The target is an HNH endonuclease from the Terrabacteria group.

Target sequence: MNNNLDETGRWVQSLIDENNLDAFYFSWSWKKLRKEVMEEHKFECQECKKKGRYKRANLVHHVMHVDKHPRFALSKTYKFQGVEHKNLIPVCKTCHETVCHPERLRWNKREPLTEERW

Starting minibinder sequence: LEEFEKMLREEVKKLMKEEGIGFKDAFSIALRKVMKILKKEGLSKEEKKEIKKIALNVLKSIAKEMGVEDIDEFIDFIEDMFDYDW

Folding the sequences together gives this model.
Amino acid sequence: MNNNLDETGRWVQSLIDENNLDAFYFSWSWKKLRKEVMEEHKFECQECKKKGRYKRANLVHHVMHVDKHPRFALSKTYKFQGVEHKNLIPVCKTCHETVCHPERLRWNKREPLTEERW
Amino acid sequence: LEEFEKMLREEVKKLMKEEGIGFKDAFSIALRKVMKILKKEGLSKEEKKEIKKIALNVLKSIAKEMGVEDIDEFIDFIEDMFDYDW
């Protein structure tokens, strides 16, 4: 998949600047990538899988939050200290709230979140 | 309604040129932007149906000119956008 990080970053940043980040989450590229990542993980919540449980994923979580790291919005991976890590993680809503965003347990705030919007 | 097609075509071209994004992303973003503008005008049910027809015709026209393949799934995506957001 040809993902130019600089082009993605400029595009997604422009959406953030316009207060229109929803356009990214409803975009064709995101919808297609989300489906691809879900299929690669058999639509299983990865946090539940770590615990030996089966639960269907409802969301794909961005480890590199889109509002702070727009260049990785369409990247399956990111590098940290020379190590490649998964950036897009299928999770269920419960794990997304409790594991992925423990610092923000109340989802009633409508500021930019890493949660996929639909 | 007569300006909708012009606005849509212009915005698609602008996004592809200025943002360097592919046709499908540019079209979907442009369509959502123009639809938001038109929602403020209070369109009738019949006008909404006509807008949907025009949008799909523009999609197919540009895709044919550019030689974009595999648009059936993208057409479904756009139709779903009208069904849920419109």
């Amino acid at each position: 998949m040809n993902n130019n990080l600089d082009e993605t970053g400029r595009w997604v940043q422009s959406l953030i600047d316009e207060n229109n980040l929803d356009a990214f989450y409803f975009s064709w590229s995101w919808k297609k990538l989300r489906k691809e990542v879900m299929e690669e993980h058999k639509f299983e919540c990865q946090e539940c899988k770590k615990k030996g449980r089966y639960k269907r994923a409802n969301l794909v979580h961005h480890v590199m939050h889109v509002d702070k790291h727009p260049r990785f919005a369409l990247s399956k991976t990111y590098k940290f200290q020379g190590v490649e890590h998964k950036n897009l993680i299928p999770v269920c809503k419960t794990c997304h709230e409790t594991v992925c965003h423990p610092e923000r347990l109340r989802w009633n705030k409508r500021e930019p979140l890493t949660e996929e919007r639909w | 309604l007569e300006e909708f097609e012009k606005m849509l075509r212009e915005e698609v071209k602008k996004l592809m040129k200025e943002e360097g994004i592919g046709f499908k992303d540019a079209f979907s973003i442009a369509l959502r932007k123009v639809m938001k503008i038109l929602k403020k005008e209070g369109l009738s049910k019949e006008e909404k149906k006509e807008i949907k027809k025009i949008a799909l015709n523009v999609l197919k026209s540009i895709a044919k000119e550019m030689g974009v393949e595999d648009i059936d799934e993208f057409i479904d995506f756009i139709e779903d956008m009208f069904d849920y957001d419109w």

All structures here are computed rather than measured, so read every effect on binding as a prediction.

## Round 1: E73F

Q: The starting binder has no reliably placed binding mode, so its contacts are unknown. What does E73F, an aromatic ring in place of an acid in its helix 4, do?

A: It scores below the start and is dropped. The binder's placement stays uncertain, so no contact explains why.

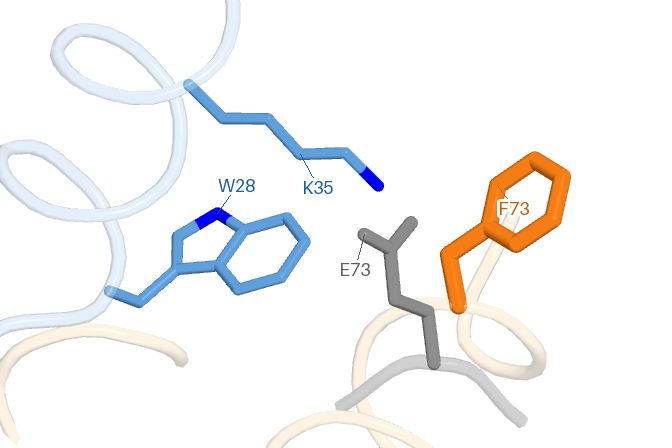
Binder mutation E73F, with the old side chain gray, the new one orange, and target W28 and K35 blue. The close-ups each come from a single predicted structure, whose polar contacts are dashed; the text goes by what most predictions agree on, which may be fewer bonds.

## Round 2: D25T

Q: How does the starting binder respond to D25T, which puts a neutral, branched side chain in helix 2?

A: The mutation is computed to be unfavorable, again without a dependable model of the complex. D25 stays.

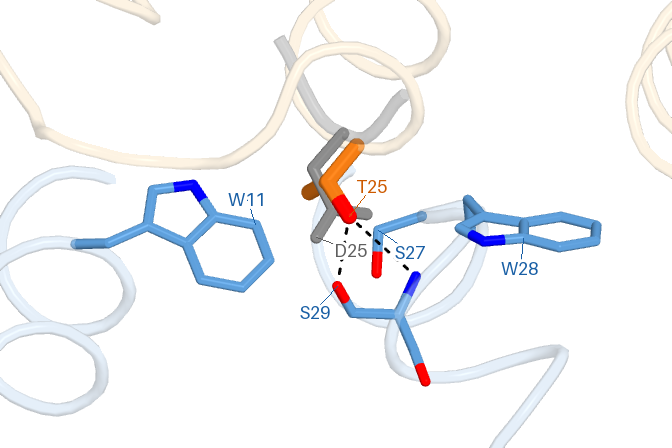
Binder mutation D25T with target W11, S27, W28 and S29.

## Round 3: D25H/R32A/F77L/D80H

Q: D25H/R32A/F77L/D80H replaces charged residues and an aromatic ring across binder helices 2 and 4. What follows?

A: The set is expected to reduce affinity and is discarded. Docking remains unresolved, and no single mutation can be blamed.

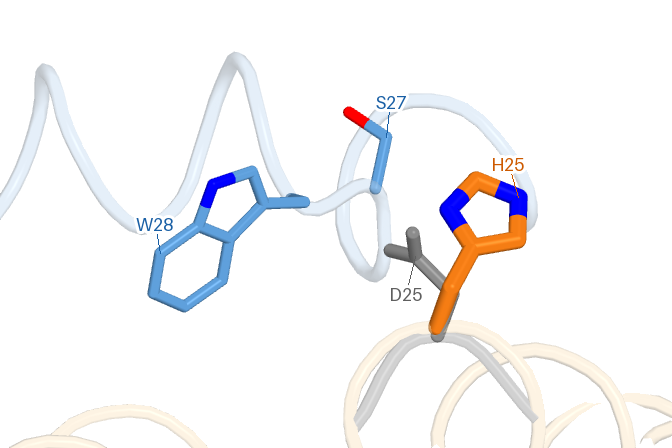
Binder mutation D25H with target S27 and W28, the old binder overlaid on the new pose.

## Round 4: K36R

Q: K36R keeps a positive charge in binder helix 2 but spreads it over a broader group. Does that matter?

A: The variant scores about level with the start and is not kept. Its contacts cannot be assigned either.

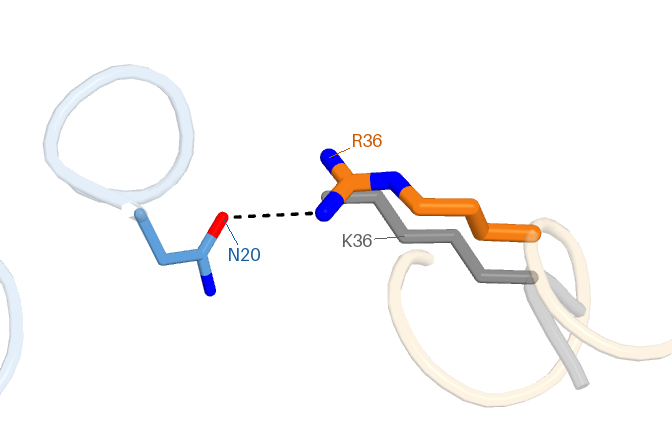
Binder mutation K36R with target N20.

## Round 5: D25S

Q: What about D25S, which trades the binder's carboxylate for a small hydroxyl?

A: It scores below the start, which is retained. Both serine and threonine remove a negative charge, so that charge may matter, though the models are too uncertain to show how.

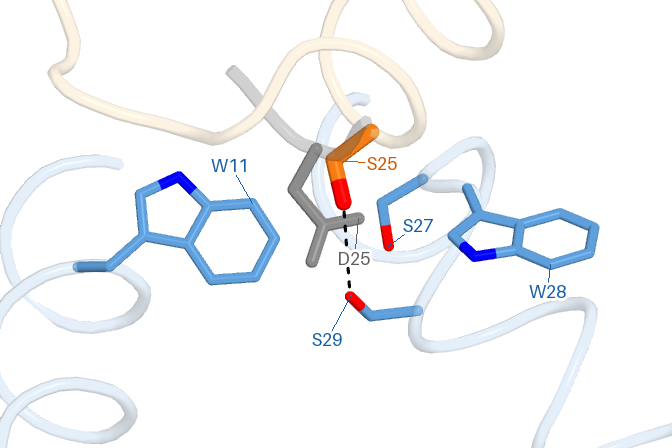
Binder mutation D25S with target W11, S27, W28 and S29.

## Round 6: K36N

Q: K36N gives the binder a shorter, neutral amide. What is the effect?

A: Predicted affinity is essentially unchanged, and K36 stays. With the binder still unsettled on the target, this says little about the position.

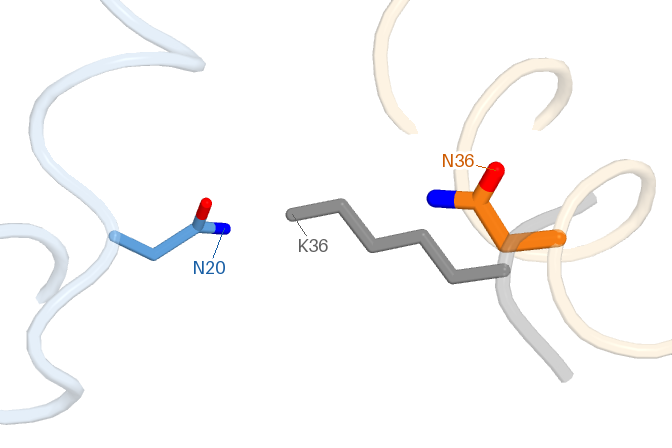
Binder mutation K36N with target N20.

## Round 7: K24Y

Q: How does K24Y, a ring replacing a flexible cation in binder helix 2, fare?

A: It is computed to be unfavorable and is set aside. There are no trustworthy contacts to supply a reason.

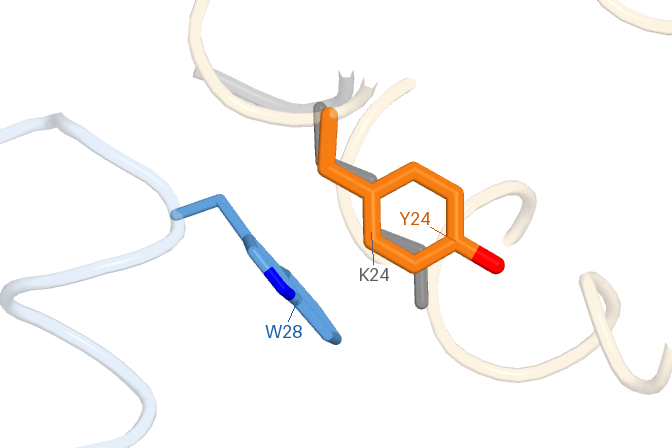
Binder mutation K24Y with target W28.

## Round 8: I21Y

Q: I21Y enlarges a hydrophobic residue in a binder loop. What happens?

A: Affinity is expected to fall, so I21 remains. The complex is too poorly defined to reveal the cause.

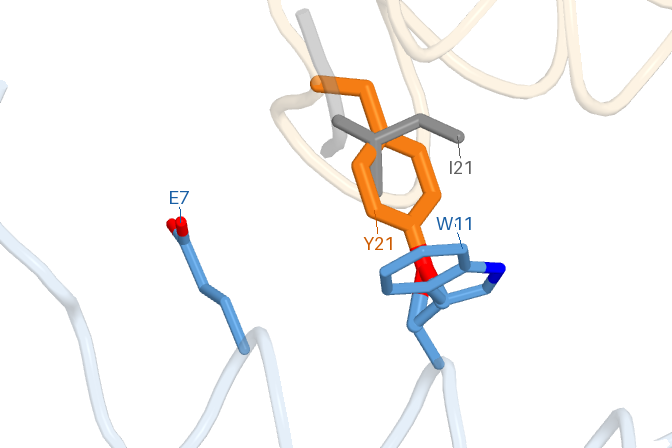
Binder mutation I21Y with target E7 and W11.

## Round 9: F74D

Q: What comes of F74D, which swaps a nonpolar ring for an acid in binder helix 4?

A: The variant scores below the start and is dropped. Lost hydrophobic packing is plausible, but no reliable placement supports that guess.

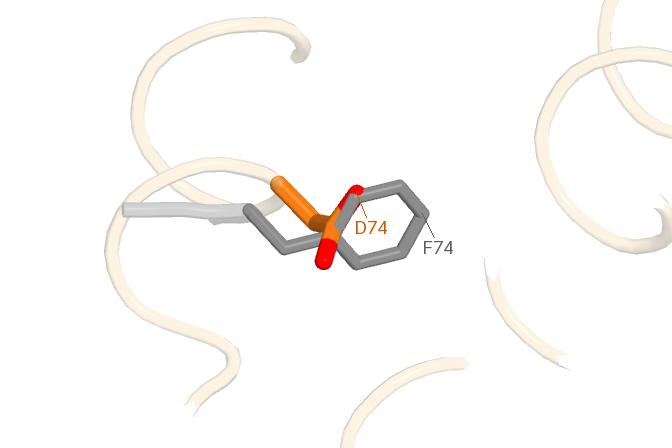
Binder mutation F74D, the old binder overlaid on the new pose, with no target residue near enough to draw.

## Round 10: E19F

Q: E19F exchanges an acid for an aromatic ring in helix 1 of the starting binder. How does it compare?

A: It scores far above the start and becomes the best design so far. The binder now docks with confidence, and its F19 rests against target R10, W11 and S14. The ring probably suits the tryptophan and the arginine's nonpolar stem, helping to anchor the binder.

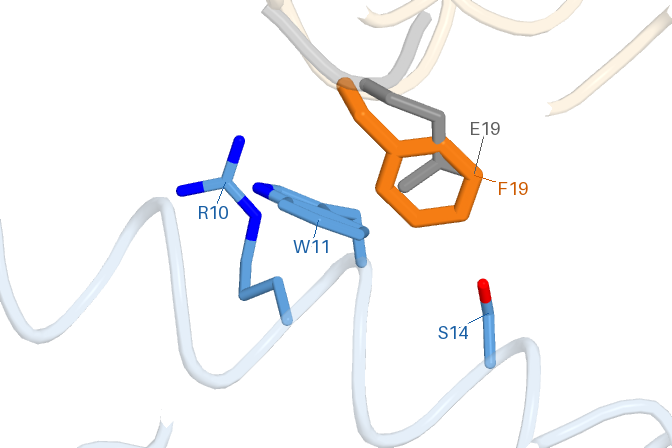
Binder mutation E19F with target R10, W11 and S14.

## Round 11: D25E/R32L/E73K/D85N

Q: In the E19F design, binder D25 hydrogen-bonds to the target backbone at W28 and S29 and to the S29 side chain. Binder R32 forms a salt bridge with target D22 and lies against A23 and F26. Binder E73 touches target W28 and pairs with K32, while binder D85 meets target F26. What does D25E/R32L/E73K/D85N do?

A: It is expected to reduce affinity sharply and is rejected. The binder no longer has a well-defined position. Lengthening D25 may disturb its hydrogen bonds, R32L removes a charge partner, and E73K could repel target K32, but these effects cannot be separated.

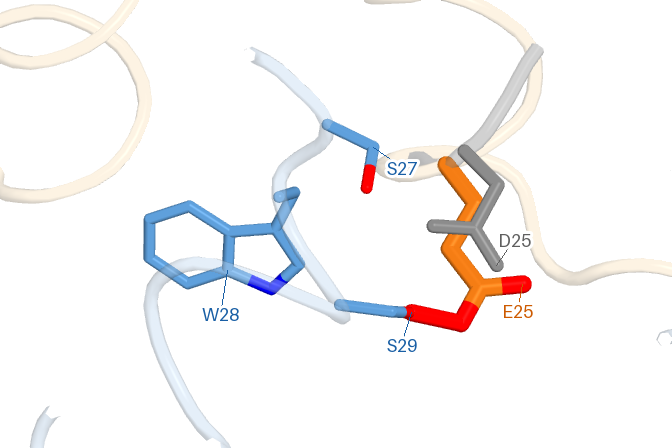
Binder mutation D25E with target S27, W28 and S29.

## Round 12: K33R

Q: K33, in binder helix 2, makes a salt bridge with target E18. What is the result of K33R?

A: The modelled interface deteriorates, so K33 stays. R33 keeps the bridge and adds packing against E18, and binder F77 gains contact with target S27. However, the hydrogen bonds from binder S28 to the target W28 backbone and from binder K36 to target N20 disappear, as does packing between binder I29 and target S27. Fitting the larger group may shift helix 2.

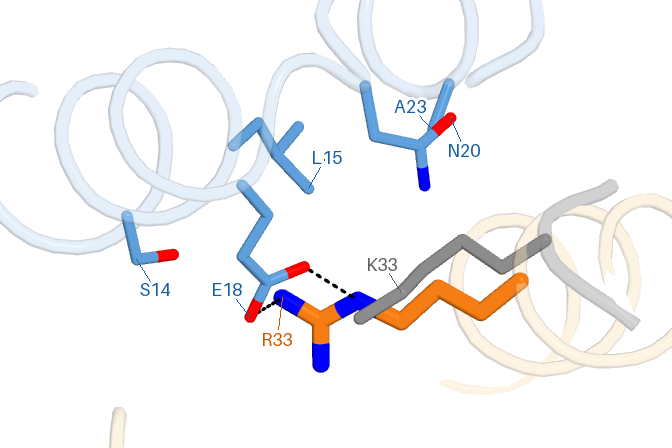
Binder mutation K33R with target S14, L15, E18, N20 and A23.

## Round 13: D85L

Q: D85, in binder helix 4, sits against target F26. How does D85L change things?

A: It is computed to be highly favorable, making E19F/D85L the best design so far. L85 still contacts F26, binder Y84 joins it there, and binder F77 and M81 reach target W118. Leucine is likely a better neighbor for a phenyl ring than a carboxylate, which is costly to shield from water.

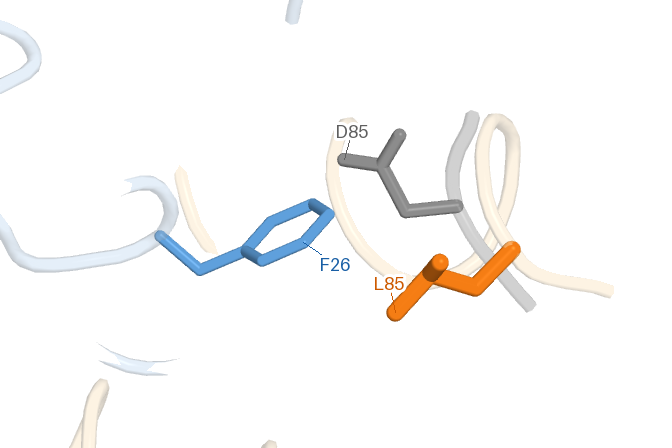
Binder mutation D85L with target F26.

## Round 14: G20K

Q: Binder loop residue G20 only grazes target E7. What does adding a positive side chain through G20K do?

A: The modelled interface is about as good as before, and G20 is retained. Lysine also just brushes E7 and forms no salt bridge, perhaps because it stays mostly in solvent.

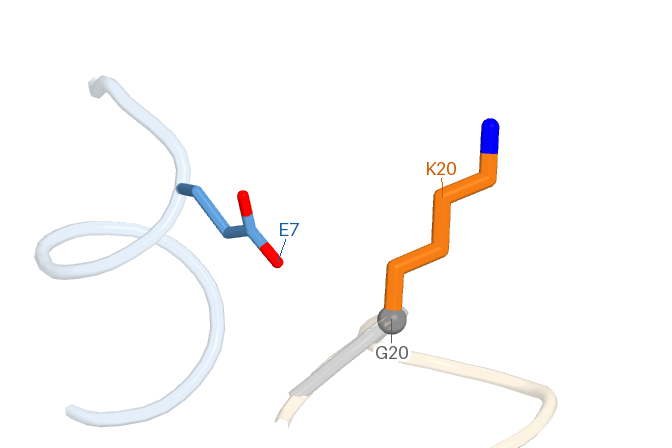
Binder mutation G20K with target E7.

## Round 15: E73Y

Q: Binder E73 lies against target W28. How does E73Y perform?

A: It scores below the best design so far and is dropped. The tyrosine hardly reaches W28. Binder F77 gains contact with target S27, but binder S28 loses it, and both F77 and M81 part from target W118. A bulky ring may fit poorly here, which would also agree with E73F.

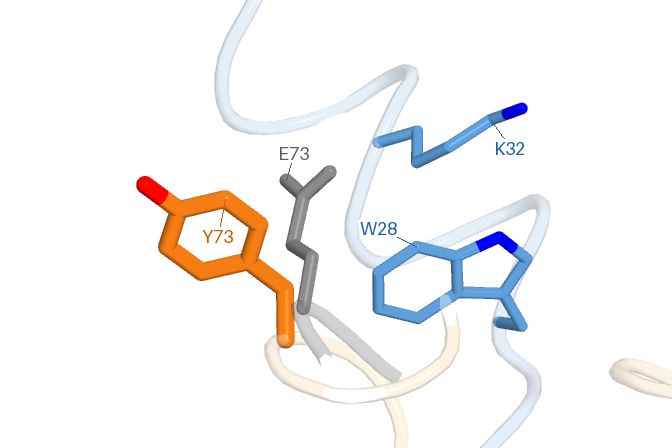
Binder mutation E73Y with target W28 and K32.

## Round 16: I21V/K33I/K36R/F77Y

Q: Binder I21 touches target W11, and binder K33 pairs with target E18 while resting on N20. Binder K36 hydrogen-bonds to target N20 and bridges to D22, and binder F77 contacts target W28, K31 and W118. What happens with I21V/K33I/K36R/F77Y?

A: The combination is expected to enhance affinity and is carried forward. V21 still touches W11. I33 packs against target N20 and A23, while binder K14 takes over the salt bridge to E18. R36 keeps the lysine's interactions, adding packing on N20 and a hydrogen bond to the target N19 backbone. Y77 retains W28 and K31, loses W118, and hydrogen-bonds to the target F26 backbone.

Elsewhere, binder S28 also bonds to the F26 backbone but leaves target S27, and binder F19 leaves target R10. The added hydrogen bonds may outweigh these losses, though no single mutation can take the credit. K36R alone made little difference in the starting binder.

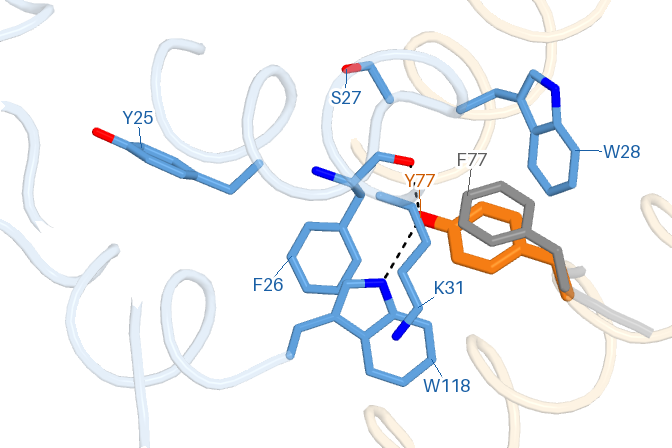
Binder mutation F77Y with target Y25, F26, S27, W28, K31 and W118.

## What the predictions favor

The best design overall is E19F/I21V/K33I/K36R/F77Y/D85L, which scores far above the start and has a confidently modelled interface.

Final sequence: LEEFEKMLREEVKKLMKEFGVGFKDAFSIALRIVMRILKKEGLSKEEKKEIKKIALNVLKSIAKEMGVEDIDEFIDYIEDMFDYLW

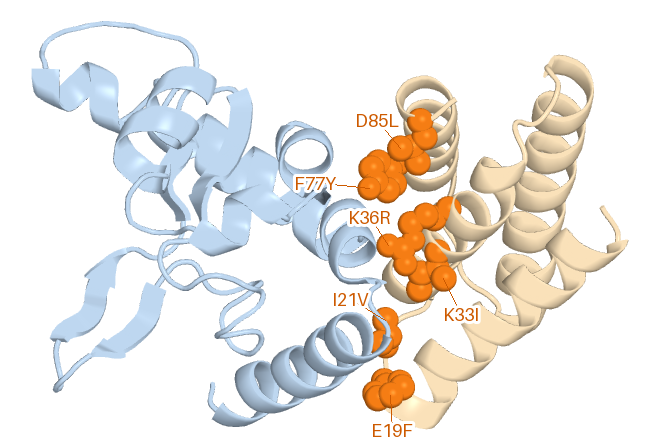
The final complex, with the target pale blue, the binder pale orange, and side chains that differ from the start as orange spheres.

The predictions favor nonpolar cover for the target's aromatic residues. Both large gains come from replacing a binder acid with a hydrophobic side chain: F19 beside target W11, and L85 beside target F26. Binder V21 and I29 also cover W11, binder M81 and Y84 share F26, and binder K24, E73, F74 and Y77 surround target W28.

Around this packing, the models favor well-placed polar groups. Binder D25, S28 and Y77 hydrogen-bond to the target backbone between F26 and S29, while binder R32 and R36 supply positive charge for target D22. Binder position 33 can be hydrophobic, at least with binder K14 pairing with target E18. Support for V21, I33, R36 and Y77 applies to them as a group.

On the binder, the predictions argue against serine or threonine at 25, phenylalanine or tyrosine at 73, arginine at 33, and altering the charged contacts at 25, 32, 73 and 85 together as in round 11. Tyrosine at 21 or 24 and aspartate at 74 are also disfavored, although that evidence comes only from the uncertainly docked starting design.